The target is pyruvate/ketoisovalerate oxidoreductase from Hippea, possibly a single domain of it.

Target sequence: MKIVILGVGGMGAISLSKTIASMAISKGLSVKSSEIHGMAKKGGLVEIQMKVGEGLNGVVLQGEADFVIVLDERYREYGFAFLKKEGRLLMAEANVREQIAKEFGDVKFVSSYILGLFVKLGDVFIKDDALEVLRNFKDADKNLMAFGRGLK

Starting minibinder sequence: PDYVITLQDYTPGQTITLTVYLDENDDGSWSYEAEVEVDSDDDDIDEDDVAERIRRMAQNVLGRFAAQRGASVTVDVEFEGGEFVVTLTFQ

Co-folded model of the target and the binder:
């Protein structure tokens, strides 16, 4: 399973990738990832490429991704370049990001909302896989509420 | 830094960090600095494997950087004198 996560600093992209990695490891799956911070020195693109289940490295090429997760809609078209023919793109829309920032006091909780959307697809992970990780977070209450919103 | 690239293995834990600084010269050529750090749970590091993983990721990332500017870059990585040495060739 090949995943690309796209966001900007402070949106929880790294936390989301670590959560997915923890869920995968708990199910006995291997994980390799690559984390790229670049192109702008402040608040620039955070790009995470992940392979779950197999792979020699965490490199995901264009057209290879099973899942593309977009935390900031500015990168929607860039994210589409990674999708394989029948791949799935998940996005946090601006109105949802604004609602989460207002309700929970920080936009970073959008990462747990997206995790809810991802688990809802029901391919590899189930609700309990995510709960086992999220309950140990700082601000677990807010992360669990945002996750529950994504599951609906 | 212009780029920080982190390669993460989880079991056993290994973190490879490439830090890249890029400067465009007045003549349109590029100057760079590239530094590699490896933090591994296992004391026996496979240097050839690490060098190839760095090369592939850096080629992917910096290739996109160069292509956006109508150029190309070739990335080479060797383990020499106890250190990983990254060479960038812009064309």
């Amino acid at each position: 399973m090949k995943i690309v996560i796209l966001g900007v600093g402070g949106m929880g992209a790294i936390s989301l990738s670590k959560t997915i990695a923890s869920m995968a490891i708990s199910k006995g799956l291997s994980v390799k990832s690559s984390e790229i911070h670049g192109m702008a020195k402040k608040g620039g693109l955070v790009e995470i490429q992940m392979k779950v289940g197999e792979g020699l490295n965490g490199v995901v090429l264009q057209g290879e991704a099973d899942f593309v997760i977009v935390l900031d809609e500015r990168y929607r078209e860039y994210g589409f370049a990674f999708l394989k023919k029948e791949g799935r793109l998940l996005m946090a829309e601006a109105n949802v990001r604004e609602q989460i920032a207002k309700e929970f006091g920080d936009v970073k909780f959008v990462s747990s909302y997206i995790l809810g959307l991802f688990v809802k697809l029901g391919d590899v992970f189930i609700k309990d896989d995510a709960l086992e990780v999220l309950r140990n977070f700082k601000d677990a209450d807010k992360n669990l509420m945002a996750f529950g919103r994504g599951l609906k | 830094p212009d780029y920080v690239i982190t390669l993460q293995d989880y079991t056993p834990g290994q973190t490879i960090t490439l830090t890249v600084y890029l400067d465009e010269n007045d003549d349109g050529s590029w100057s760079y600095e590239a530094e590699v750090e490896v933090d591994s749970d296992d004391d026996d590091i496979d240097e050839d494997d690490v060098a190839e993983r760095i090369r592939r990721m850096a080629q992917n990332v910096l290739g996109r950087f160069a292509a956006q500017r109508g150029a190309s870059v070739t990335v080479d990585v060797e383990f020499e004198g106890g250190e990983f040495v990254v060479t960038l060739t812009f064309q």

Every structure and binding outcome below comes from prediction, and none has been measured.

It seems that Arg53→Ser, placed in the starting design, is inconsequential for predicted binding. Arg53, on the binder's first helix, lies near the like-charged Lys32 of the target, whereas serine only grazes target Asn57. Binder Tyr10 also gains a backbone hydrogen bond to target Val31. Any repulsion relieved is apparently minor, and the starting design remains the parent, the best design so far and the basis for further edits.

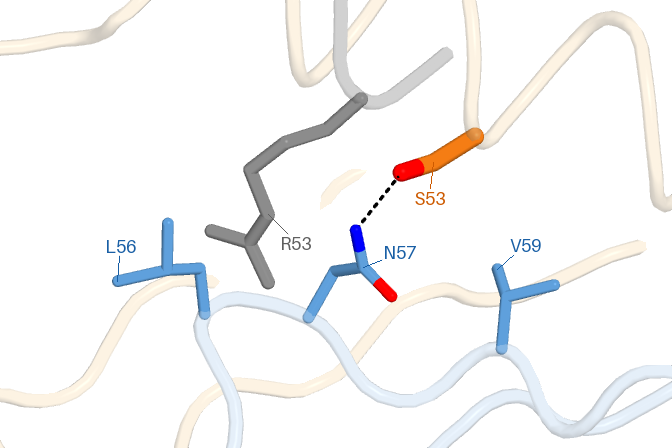
Arg53→Ser near target Leu56, Asn57 and Val59, with the old side chain in gray, the new one in orange and target residues in blue. Dashes in these pictures mark polar contacts in a single prediction; the description keeps to bonds found in a majority of the models.

With Thr6→Val + Gln8→His in place, predicted binding is stronger than for the parent. Both positions lie on the binder's first strand, which pairs with a target strand, and they keep their backbone hydrogen bonds to target Glu35 and Ser33, respectively. Both new side chains rest against Glu35, and His8 also hydrogen-bonds to it. Covering the glutamate's carbon stem while offering its carboxylate a partner plausibly helps, although the two contributions cannot be separated. This candidate becomes the parent.

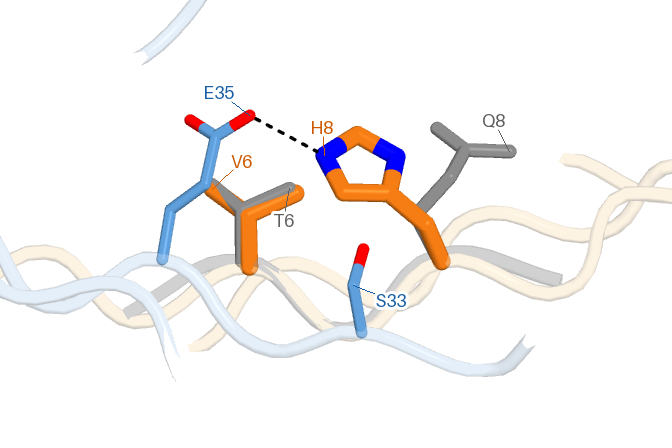
Thr6→Val + Gln8→His with target Ser33 and Glu35.

Arg53→Thr + Arg56→Lys in the binder is likely on par with the parent in predicted binding. Thr53 trades the proximity to target Lys32 for contact with target Asn57. Position 56, on the same helix, goes from brushing Asn57 to lying against target Val59, and the Tyr10 backbone bond reappears. Again, removing the charge at 53 brings no evident benefit, and the parent is kept.

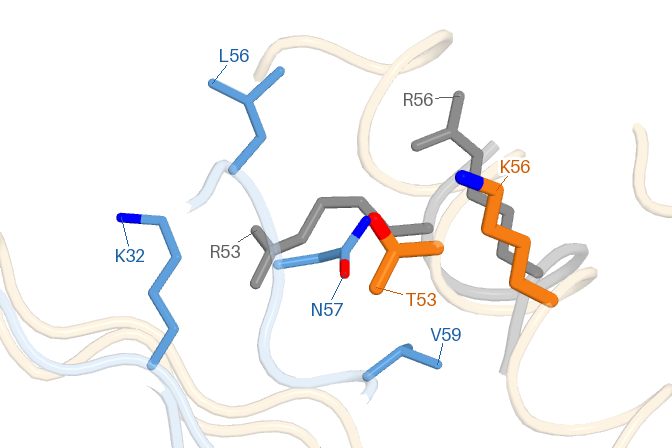
Arg53→Thr + Arg56→Lys with target Lys32, Leu56, Asn57 and Val59.

When it comes to Met57→Leu + Arg64→Ile, predicted binding stays about where it was. In the binder's helix, Met57 touches target Ser34, Ile36 and Val59, and leucine retains the first two. Ile64 gives up arginine's salt bridge to target Glu47 and hydrogen bond to target Tyr78, which it now only skims. Gains elsewhere, including binder Ile5 against Ile36 and Arg53 against Val59, may offset these losses. The edits are not adopted here.

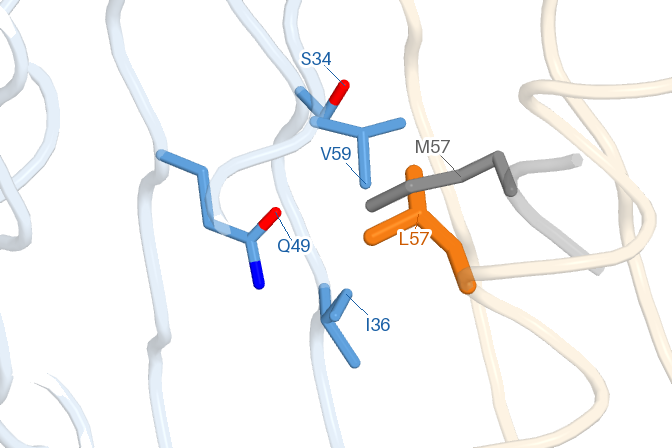
Met57→Leu with target Ser34, Ile36, Gln49 and Val59.

Leu7→Lys + Asp9→Ala appears strongly unfavorable to predicted binding. In the parent's first strand, Leu7 sits against target Ser34 and Asp9 forms a salt bridge with target Lys32. The candidate cannot be placed reliably on the target, so its contacts are unknown. Losing the acid and introducing a positive charge near Lys32 could both be costly, as could losing leucine's nonpolar surface. The parent stands.

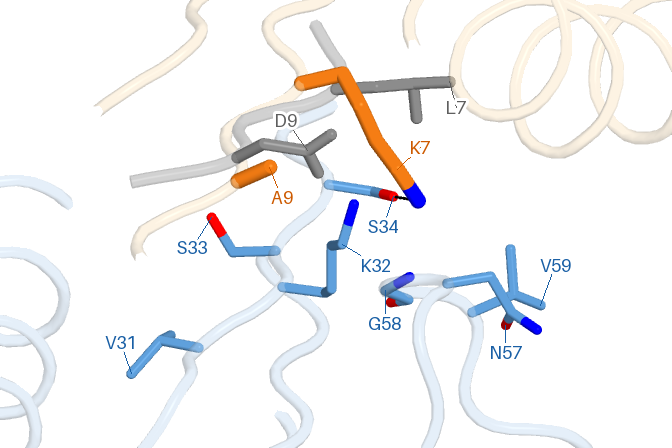
Leu7→Lys + Asp9→Ala with target Val31 to Ser34 and Asn57 to Val59.

With Asp9→Glu + Phe84→Tyr in place, modelled binding is much stronger than for the parent. Glu9 keeps the salt bridge to target Lys32 and, being one methylene longer, also lies along the lysine side chain. Position 84, on the binder's fifth strand, has no lasting target contact as either residue. Binder Asp2 now meets target Lys42, Pro12 meets target Gly28, and Tyr10 makes its backbone bond to Val31. Meanwhile Arg53 is no longer near Lys32, His8 stops resting against Glu35, and Met57 leaves Ser34. Glu9 is the more direct explanation, but an indirect effect of Tyr84 is not excluded. Both edits are carried forward.

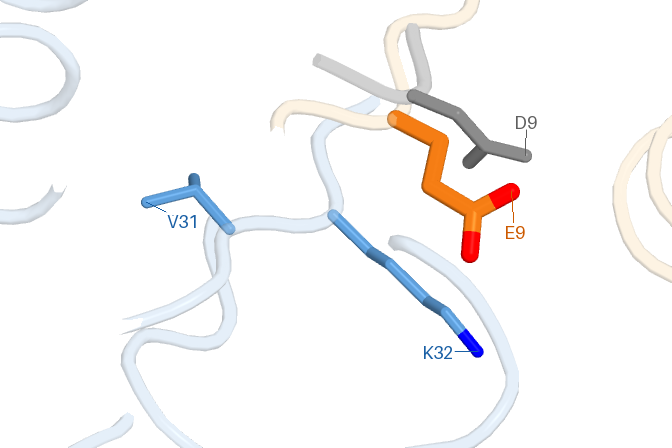
Asp9→Glu with target Val31 and Lys32.

Val61→Glu + Phe65→Met in the binder is predicted to give a poorer binder than the parent. These helix residues face target Ser34 and Val59 (Val61) and target Ile36 (Phe65). Glu61 adds a hydrogen bond to Ser34 but loses Val59, and Met65 holds no persistent contact. Binder Val4 also loses side-chain contact with target His37, and Asn60 with target Asn57. The new polar bond apparently does not repay the lost hydrophobic cover, and neither edit is kept.

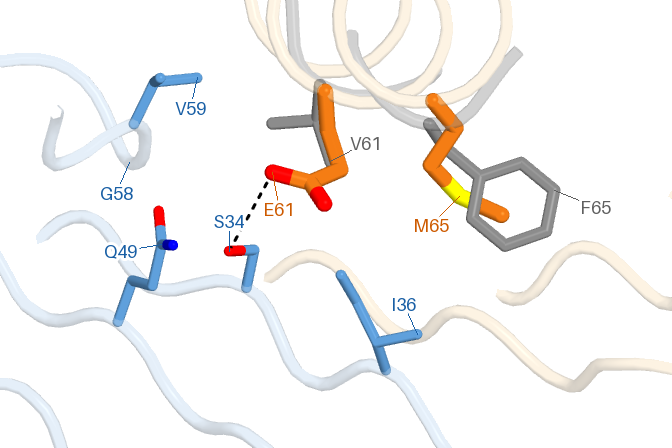
Val61→Glu + Phe65→Met with target Ser34, Ile36, Gln49, Gly58 and Val59.

As for Val4→Thr + Leu7→Gln, predicted binding gets much worse. Thr4 preserves the backbone bond to target His37 but not valine's side-chain contacts with His37 and Met39. Gln7 only brushes target Ser33 and Ser34, where leucine sat against Ser34. The binder shifts: Met57 and Val61 reach target Ile36, while Asp2 and Tyr3 lose target Lys42 and Asp2 loses its salt bridge to target Lys41. Backbone pairing seems to need support from nonpolar side chains at one or both positions. The parent is unchanged.

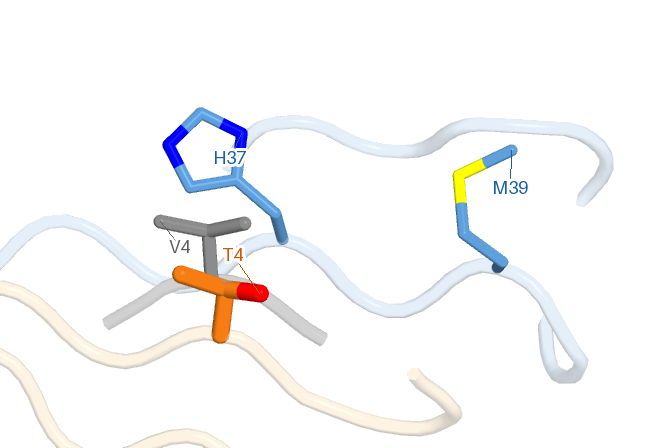
Val4→Thr with target His37 and Met39.

It seems that Leu7→Phe + Asn60→Ile, placed in the parent, is unfavorable to predicted binding. Phe7 still contacts target Ser34, while helix position 60 moves from target Asn57 to Val59. Binder Val61 loses Val59, and Arg64 gains a salt bridge to target Glu47. The larger ring may fit less well than leucine, or Ile60 may displace its neighbor, but the contacts do not settle which. The parent is retained.

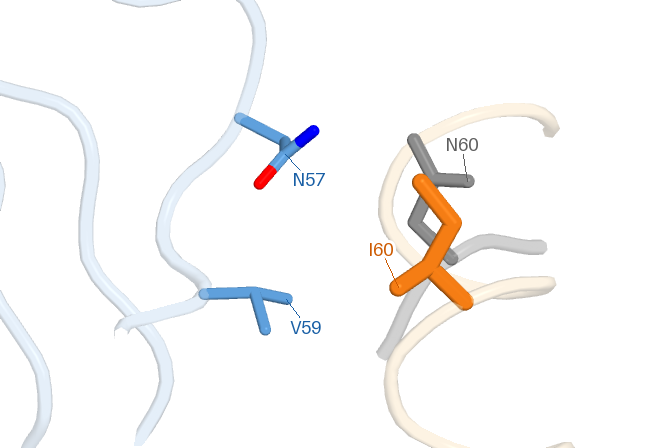
Asn60→Ile with target Asn57 and Val59.

With Val4→Gln + Phe65→Ala in place, predicted binding is far weaker than for the parent. Gln4 keeps the backbone bond to target His37 and the contact with Met39, but its side chain no longer lies against His37. Ala65 loses the aromatic ring's contact with target Ile36, and binder Tyr3 comes away from target Gly38. Both positions have now featured in two losing candidates, suggesting that their hydrophobic contacts matter, though neither is tested alone. The edits are dropped.

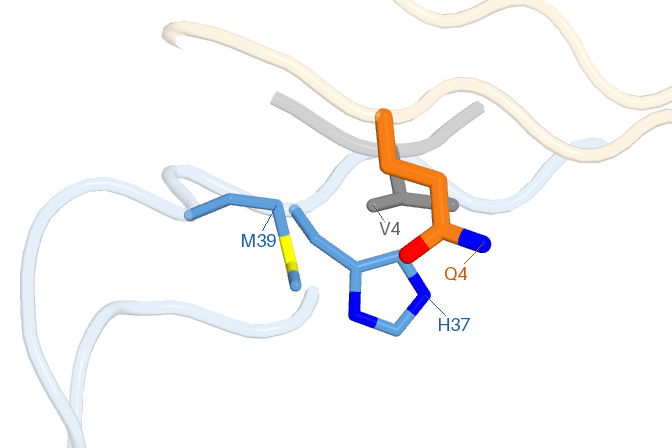
Val4→Gln with target His37 and Met39.

Pro1→Met + Pro12→Leu in the binder is expected to bind about as well as the parent. These loop positions flank the first strand. Met1 makes fuller contact with target Met39 than proline does, while Leu12 gives up target Gly28 and only grazes Ile25. The changes may cancel, or both may be too peripheral to matter. Both prolines stay.

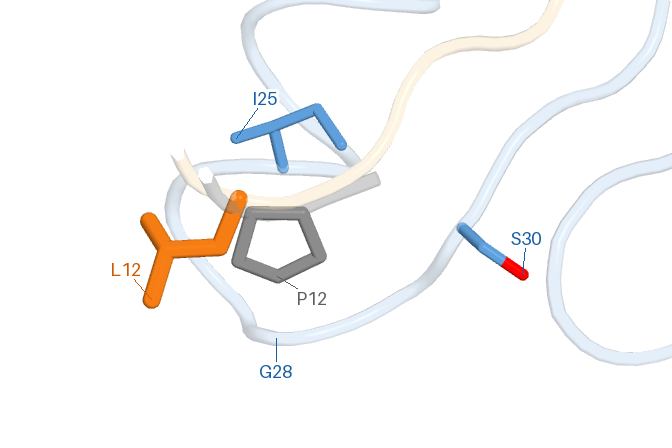
Pro12→Leu with target Ile25, Gly28 and Ser30.

When it comes to Asn60→Glu, predicted binding gets better. This helix position rests against target Asn57 both before and after, so the contacts do not explain the gain. Glutamate generally suits a helix better than asparagine and reaches farther toward the target's loop, either of which might contribute. As the only edit, Glu60 earns the credit and enters the parent.

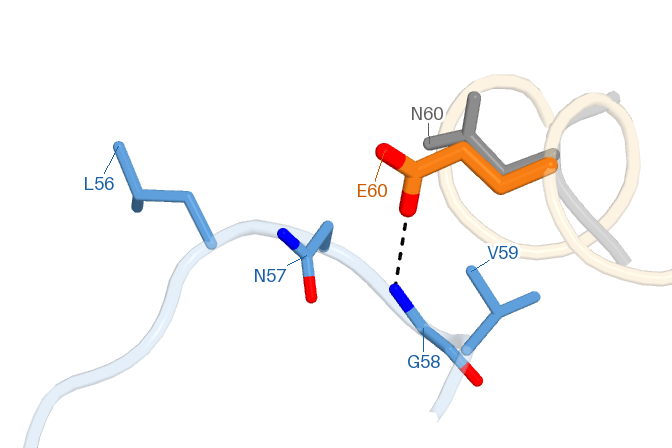
Asn60→Glu with target Leu56, Asn57, Gly58 and Val59.

Met57→Leu + Arg64→Ile, placed in the present parent, seems favorable to predicted binding. Binder Met57 now lies against target Lys32, and leucine keeps that contact while adding target Gly58. Arg64 now touches target Val59 and Leu61, and isoleucine retains Val59. Unlike when this pair made no difference, the arginine has no salt bridge or hydrogen bond to surrender, which may explain the different outcome. Both edits are carried forward.

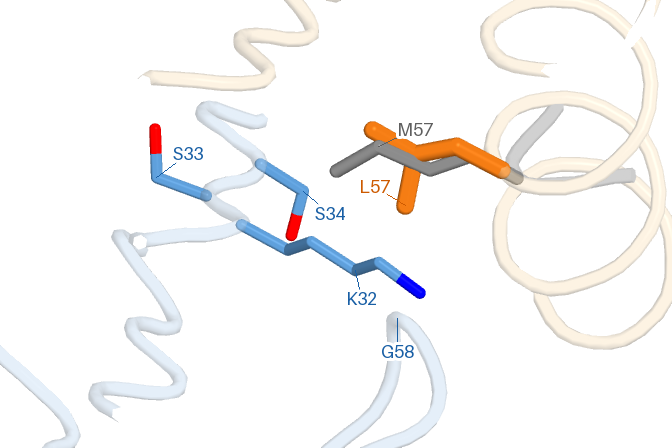
Met57→Leu with target Lys32, Ser33, Ser34 and Gly58.

With Ser72→Asn in place, modelled binding is about the same as for the parent. The position lies on the binder's fourth strand, and neither polar side chain engages the target consistently. Ser72 is kept.

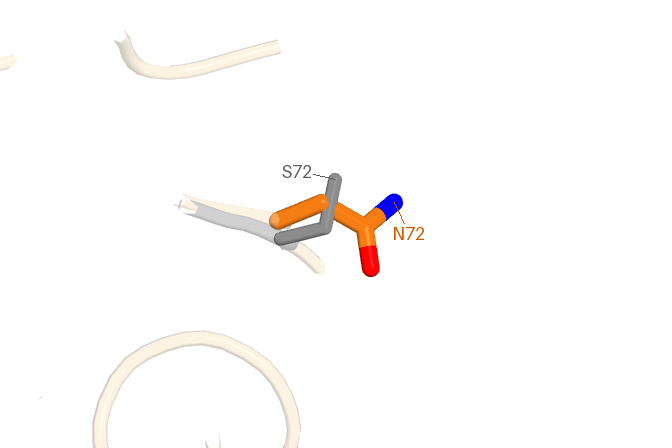
Ser72→Asn, with no target residue close enough to draw.

Val6→Lys + Tyr10→Ser in the binder is predicted to bind less well than the parent. Lys6 retains both the backbone bond and the side-chain contact with target Glu35, but forms no salt bridge with it. Ser10 keeps the backbone bond to target Val31, yet of the Ala21, Ile25 and Val31 patch covered by tyrosine, it reaches only Ile25. Uncovering this hydrophobic patch is the likelier cost, although Lys6 may share in it. The parent remains.

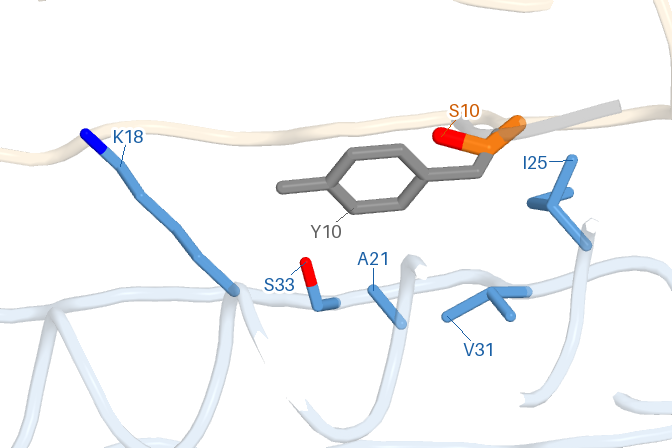
Tyr10→Ser with target Lys18, Ala21, Ile25, Val31 and Ser33.

As for Asp23→Thr + Val85→Ile, predicted binding stays roughly where it was. These positions, on the binder's second and fifth strands, have no sustained target contact before or after. Binder Val61 loses its contact with target Val59, without evident consequence. Neither edit is adopted.

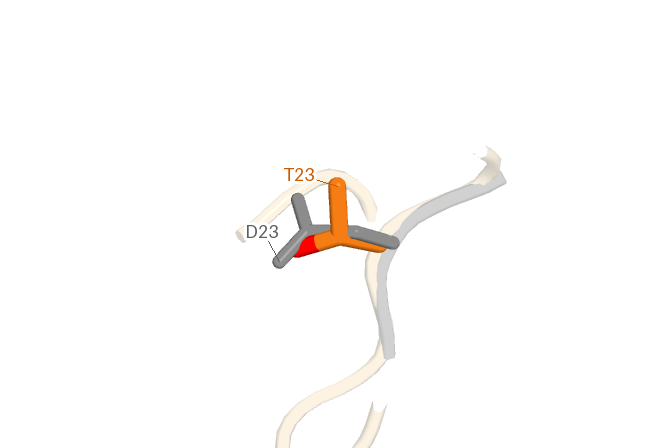
Asp23→Thr, with no target residue close enough to draw.

The best design overall therefore carries Thr6→Val + Gln8→His + Asp9→Glu + Met57→Leu + Asn60→Glu + Arg64→Ile + Phe84→Tyr. It is predicted to bind far better than the starting design, with a confidently modelled interface.

Final sequence: PDYVIVLHEYTPGQTITLTVYLDENDDGSWSYEAEVEVDSDDDDIDEDDVAERIRRLAQEVLGIFAAQRGASVTVDVEFEGGEYVVTLTFQ

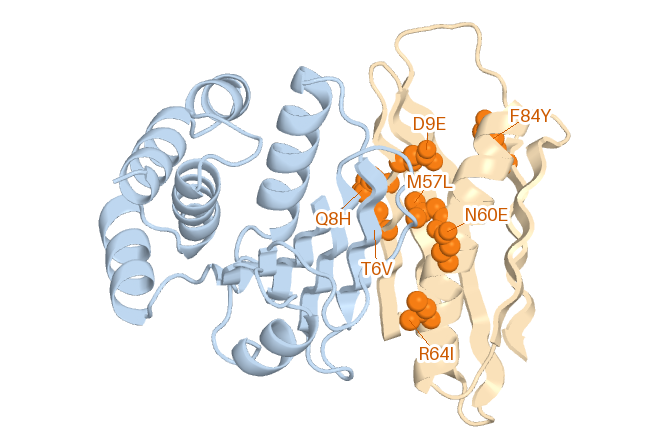
The final complex, with the target in pale blue, the binder in pale orange and side chains that differ from the start as orange spheres.

Against this target, the predictions favor an extended strand whose positions 2, 4, 6, 8 and 10 make backbone hydrogen bonds to target Met39, His37, Glu35, Ser33 and Val31. Along it they favor nonpolar Val4 by target Met39, Ile5 by Ile36 and Leu7 by Ser34, with a large ring at 10 covering Ala21, Ile25 and Val31. Val6 and His8 together suit target Glu35. Acidic residues accompany the target's lysines: Asp2 forms a salt bridge with Lys41, and Glu9 lies along Lys32, although its own salt bridge is not seen in the final model.

On the helix, the predictions favor hydrophobic Leu57, Val61, Ile64 and Phe65, which together cover target Lys32, Ser34, Ile36, Gly58 and Val59. They also favor glutamate at 60, which in the final model touches target Asn57 and hydrogen-bonds to the Gly58 backbone. Edits at binder positions 1, 12, 23, 53, 56, 72 and 85 make little computed difference. The changes to avoid, all inferred from paired edits, are polar or charged residues at 4, 7 and 61, loss of the acid at 9, loss of the rings at 10 and 65, and possibly extra bulk at 7.